Scientist: The target is a response regulator receiver domain protein from Sutterellaceae.

Target sequence: MPNSEIKVLVRIVDDDSDLRAAIRFLLESEGWEVADYYSAADFLLNDDPEIPGCLILDVRMPEMTGIELQGELKQHLRQIPIVFLSAHGDIEMAVKTLHEGAVDFLTKPVQEDKLVPVISRAVKLDLIKRGLSFDHEEIKERYKELTERETQIVSLLIKGLLNREIGERLGISTRTVEVHRARAFKKLQVHTISELIQSAHAAED

Starting nanobody, numbered sequentially along the chain: QLQLVESGGGLVQAGGSMRLSCAASRNIASYIVGWHRQAPGKQRELVAKILRSATYYADSVKGRFTISRDNTKNTVYLQMNSLKVEDTAVYYCAARLYTRRNPYWGQGTQVTVSS

Colleague: The structures and binding changes are all computed predictions, not laboratory measurements.

Scientist: Does R100W, in the binder's CDR3 loop, strengthen binding?

Colleague: No, predicted binding stays about the same. Arg100 only grazes the target's Pro49, and tryptophan finds no steady partner. Contacts shift elsewhere with no net benefit, so the starting design remains the baseline.

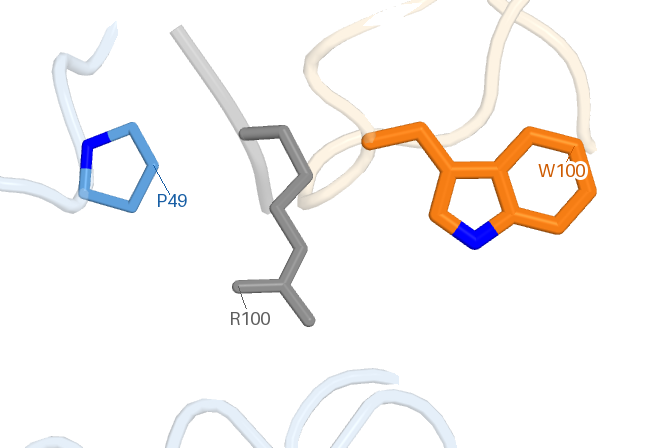
R100W beside target Pro49, with the old side chain gray, the new one orange and target residues blue. Here and below, any dashes link polar atoms that lie close in one sampled model; the discussion ignores those that don't recur across predictions.

Scientist: What is the expected outcome of Y98K, in the same loop?

Colleague: Binding is likely to be severely impaired. Tyr98 rests against the target's Leu44 and His76 and hydrogen-bonds to its Glu72 and His76. With lysine, no reliable bound arrangement emerges. I infer that this partly hydrophobic site suits a charged side chain poorly.

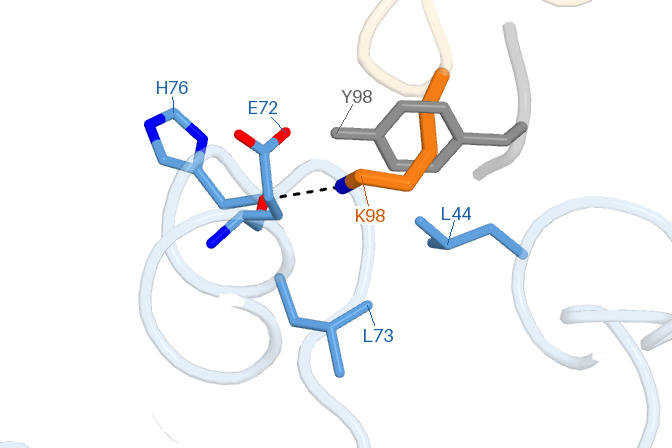
Y98K with target Leu44, Glu72, Leu73 and His76.

Scientist: Does the S30Q variant, in CDR1, bind more tightly or more loosely than the baseline?

Colleague: Neither; it is predicted to bind about as well. Ser30 hydrogen-bonds to the target's His76. Glutamine keeps that bond and also leans against the histidine, but the added contact brings no clear gain, so serine stays.

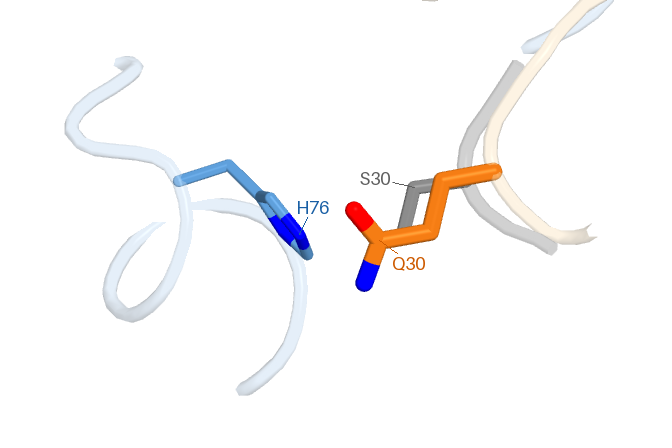
S30Q with target His76.

Scientist: Is R52V, in CDR2, an improvement?

Colleague: No, it is a large predicted regression. Arg52 lies against the target's Met64, while the valine variant cannot be placed with confidence. A branched, nonpolar side chain may suit this spot badly, though the contacts don't establish why.

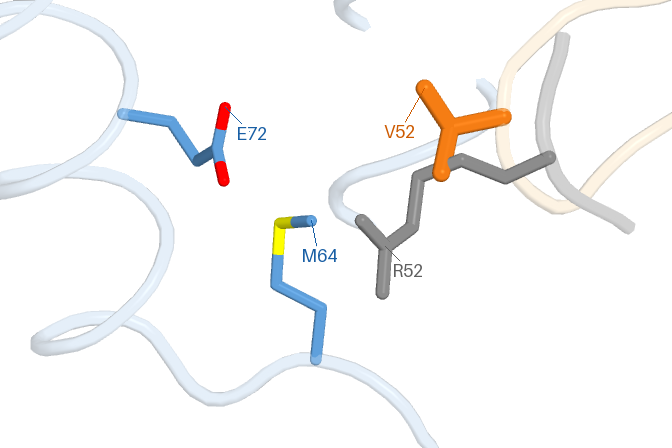
R52V laid onto the baseline's pose, with target Met64 and Glu72.

Scientist: Is K49Y, also in CDR2, worth synthesizing for tighter binding?

Colleague: No, it is expected to bind far worse. Lys49 touches the target's Leu45 and hydrogen-bonds to that residue's backbone and to neighboring Asn46. Tyrosine leaves the complex uncertain, perhaps because a rigid ring cannot reproduce the reach of lysine's flexible chain and amino group.

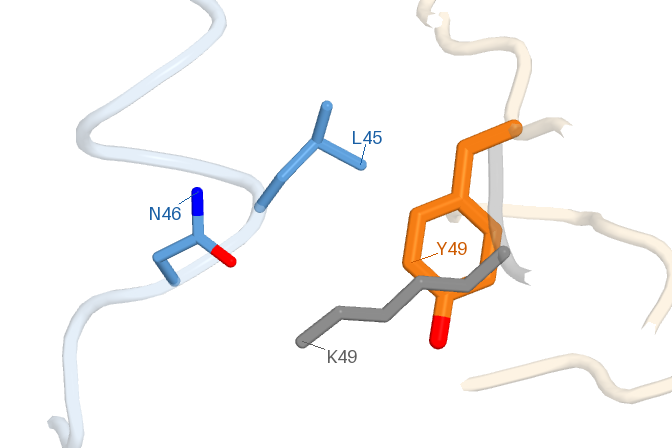
K49Y with target Leu45 and Asn46.

Scientist: After the R96K mutation in CDR3, does binding go down?

Colleague: No, it stays level in the prediction. Arg96 only brushes the target's Leu45, Asp47 and Pro49, and lysine keeps the positive charge without making a steady contact. CDR2 gains packing on target Ala41 and Asp42, which may offset lost bonds to target His76 and Asp48. The baseline is unchanged.

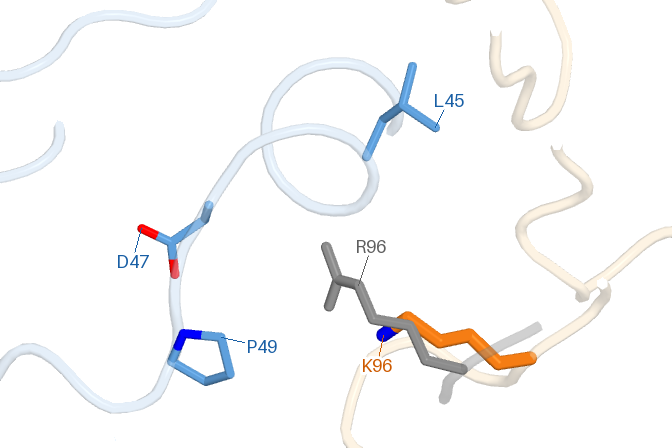
R96K with target Leu45, Asp47 and Pro49.

Scientist: Does L51S, in CDR2, strengthen binding?

Colleague: No, predicted binding gets much weaker. Leu51 nestles against Leu44 and Leu45 on a target helix, and the serine variant has no dependable placement. Serine is probably too small and polar to cover that hydrophobic pair.

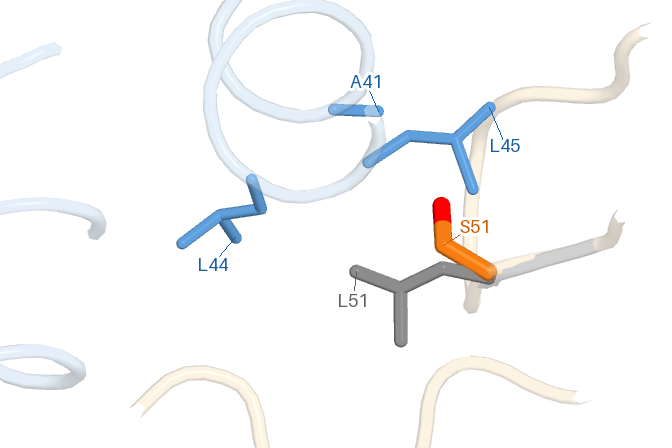
L51S laid onto the baseline's pose, with target Ala41, Leu44 and Leu45.

Scientist: What should I expect from A54G, further along CDR2?

Colleague: Binding is likely to be greatly impaired. Ala54 sets its methyl group against the target's Ala41, and with glycine no convincing complex is predicted. Glycine both removes that methyl and makes the backbone more flexible, and either could matter.

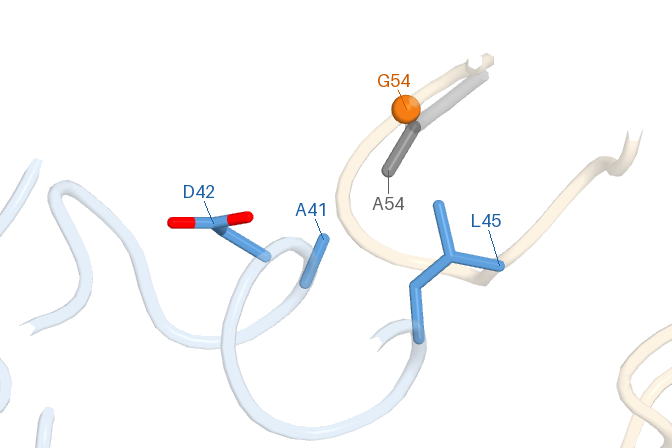
A54G laid onto the baseline's pose, with target Ala41, Asp42 and Leu45.

Scientist: Does Y98L bind more tightly or more loosely than the baseline?

Colleague: More tightly, by prediction, and it becomes the baseline. Leucine keeps the packing against target Leu44 and His76 while giving up tyrosine's hydrogen bonds. Elsewhere, binder Arg101 gains a backbone hydrogen bond to target Glu50, and binder Ser30 loses its bond to His76. Taken with Y98K, this suggests that nonpolar fit matters more here than hydrogen bonding.

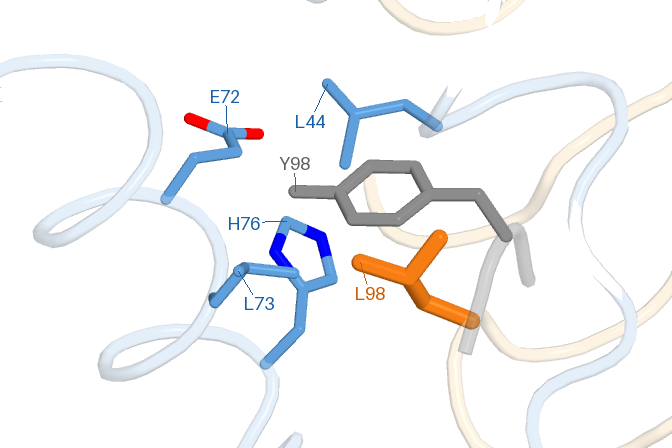
Y98L with target Leu44, Glu72, Leu73 and His76.

Scientist: Does adding R52S improve binding?

Colleague: Yes, it is a predicted improvement and is carried forward. In this baseline, Arg52 forms a salt bridge with the target's Glu72. Serine instead hydrogen-bonds to both Glu72 and His76 on that helix. Binder Leu51 now reaches His76 too, and binder Leu98 reaches target Leu73 and Arg78. A small polar residue may let the surfaces settle closer while offering bonds that valine's side chain cannot.

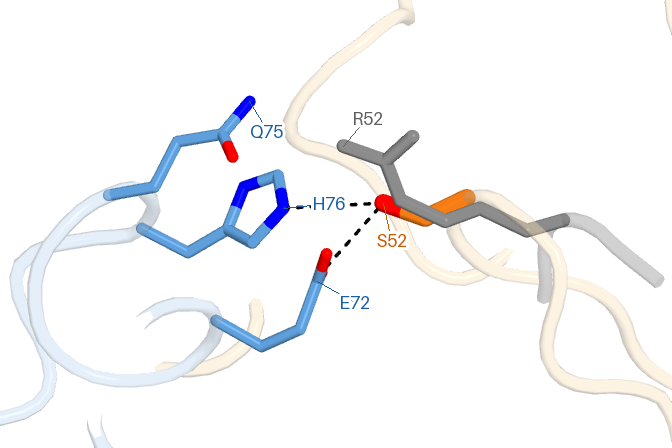
R52S with target Glu72, Gln75 and His76.

Scientist: Is S52H worth making if I want tighter binding?

Colleague: No, it is expected to bind worse, so Ser52 stays. Histidine still hydrogen-bonds to target Glu72 and His76, but the packing just gained by binder Leu51 and Leu98 disappears. That fits the idea that size matters here as well as polarity.

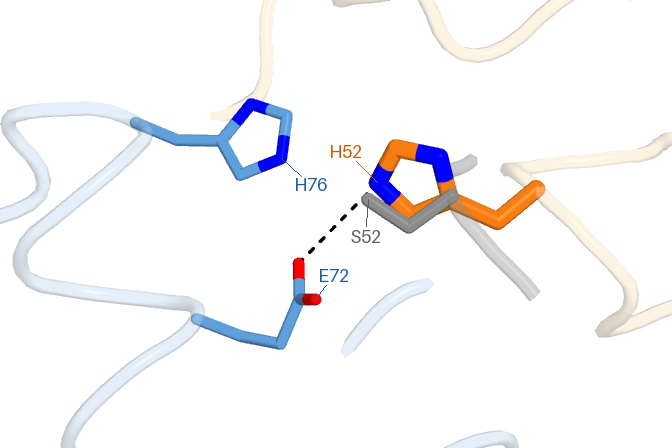
S52H with target Glu72 and His76.

Scientist: Does binding drop after R100E?

Colleague: No, computed binding stays level, and the mutation is not kept. In this baseline Arg100 forms a salt bridge with target Glu50, whereas glutamate only skims target Pro49 and Glu50. Binder Thr99 gains contact with target Leu77. The tolerated charge reversal suggests that this bridge contributes little.

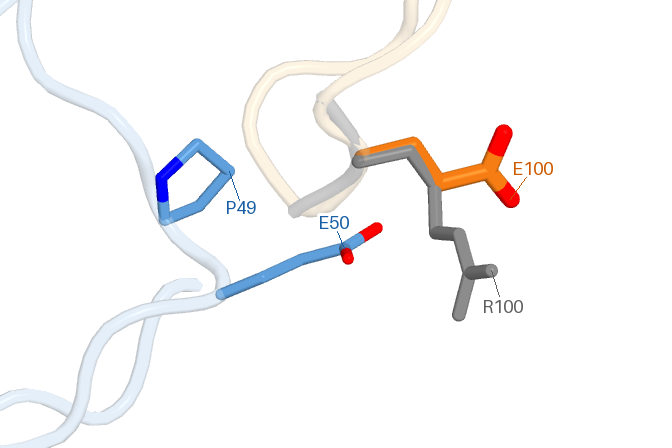
R100E with target Pro49 and Glu50.

Scientist: Does I32F, in CDR1, strengthen binding?

Colleague: No, modelled binding gets far weaker. Ile32 touches the target's Leu45, and phenylalanine reaches its Leu44 as well. Despite some new contacts elsewhere, binder Lys49 loses its hydrogen bonds to target Leu45 and Asn46, and binder Ala54 leaves target Ala41. The larger ring seems to gain contact at its neighbors' expense.

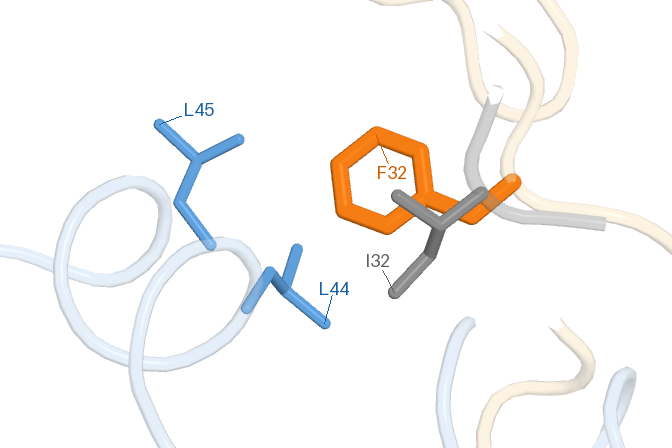
I32F with target Leu44 and Leu45.

Scientist: What is the expected outcome of Y56E, in CDR2?

Colleague: Binding is likely improved, and the mutation joins the baseline. Tyr56 makes only glancing contact with target Tyr38, Leu45 and Asn46, while glutamate hydrogen-bonds to Asn46. Binder Ser30 regains its bond to target His76 and binder Thr99 meets target Arg78, though binder Leu98 loses target Leu73. The gains apparently outweigh the cost of placing a negative charge near the target's Asp42.

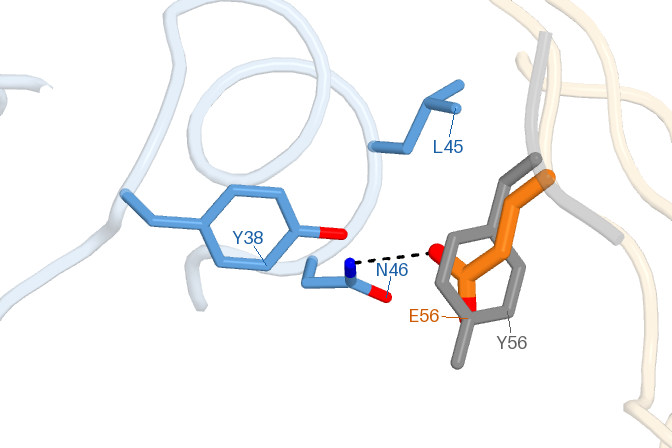
Y56E with target Tyr38, Leu45 and Asn46.

Scientist: Does L51Y bind more tightly or more loosely than that baseline?

Colleague: More loosely, the prediction says. Leu51 sits against target Leu44 and His76. Tyrosine keeps the Leu44 contact and hydrogen-bonds to target Glu72 and His76, but binder Ser52 loses its bond to Glu72 and binder Ser30 its bond to His76. Binder Leu98 also parts from target Arg78. Tyrosine may be competing for partners that were already well served.

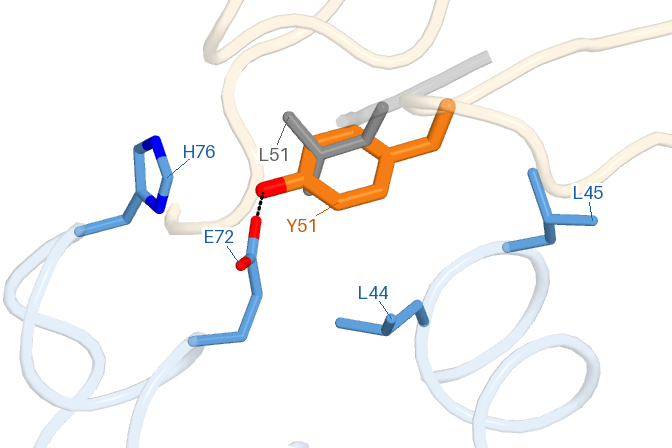
L51Y with target Leu44, Leu45, Glu72 and His76.

Scientist: Is R96H an improvement?

Colleague: No, it is a predicted regression. In this baseline Arg96 hydrogen-bonds to the backbone of target Leu45, and histidine holds no steady contact. Binder Arg101 also loses its salt bridges to target Asp48 and Glu50. A shorter, mostly neutral side chain may be a poorer match beside this acidic loop.

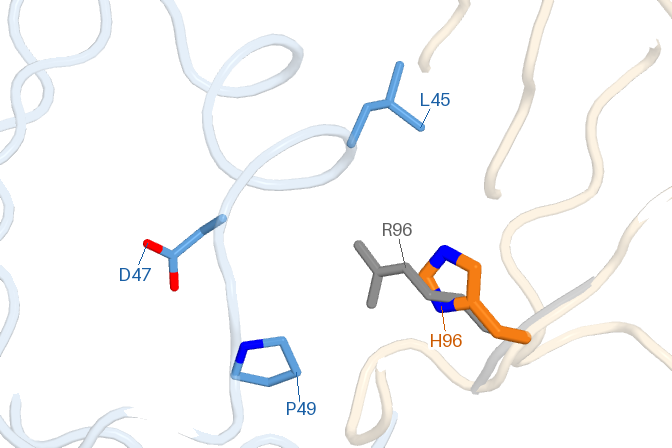
R96H with target Leu45, Asp47 and Pro49.

Scientist: Would R96V be worth synthesizing for tighter binding?

Colleague: No, it is predicted to bind far worse. Valine loses the bond to the target's Leu45 backbone without replacing it, and binder Arg101 loses its bridge to target Glu50. Since lysine was tolerated, length and positive charge may be what count, although that trial used an earlier baseline.

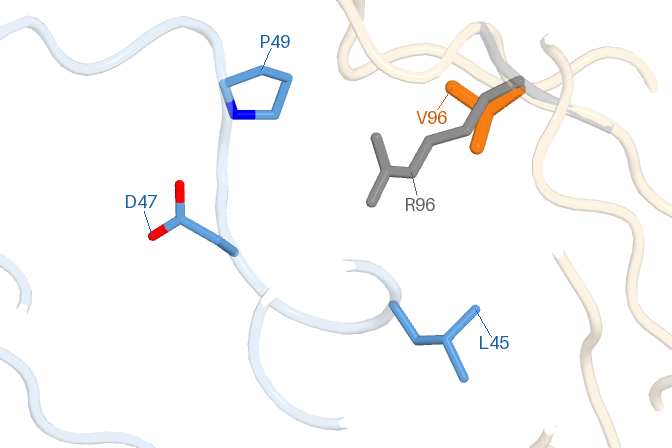
R96V with target Leu45, Asp47 and Pro49.

Scientist: Which design ranks best overall?

Colleague: The one carrying R52S/Y56E/Y98L. It is predicted to bind far better than the start, with a confidently modelled interface.

Its sequence: QLQLVESGGGLVQAGGSMRLSCAASRNIASYIVGWHRQAPGKQRELVAKILSSATEYADSVKGRFTISRDNTKNTVYLQMNSLKVEDTAVYYCAARLLTRRNPYWGQGTQVTVSS

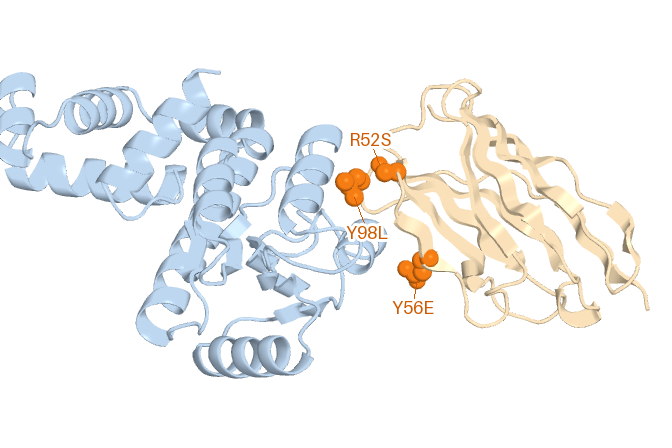
The whole final complex, with the target pale blue, the binder pale orange and the R52S/Y56E/Y98L side chains as orange spheres.

Scientist: What does this target want from a binder?

Colleague: The predictions favor aliphatic side chains over the helical patch formed by the target's Ala41, Leu44, Leu45 and His76. The binder supplies these with Ile32, Leu51, Ala54 and Leu98.

Around that patch, they favor well-placed polar groups. The binder's small Ser52 bonds to target Glu72 and His76, and its Lys49 and Glu56 bond to target Asn46. Binder position 96 seems to need a long, positive side chain. Binder Arg101 pairs with target Asp48 and Glu50, and binder Thr99 rests on target Arg78, though no trial tests either directly. Binder positions 30 and 100 tolerate the mutations tried.

On the binder, the predictions argue against aromatic rings at 32 and 51, tyrosine at 49, lysine at 98, valine or histidine at 52 and 96, and trimming away the hydrophobic contact at 51 or 54. A new contact is worth judging by what happens to its neighbors, since several variants add one and still rank lower.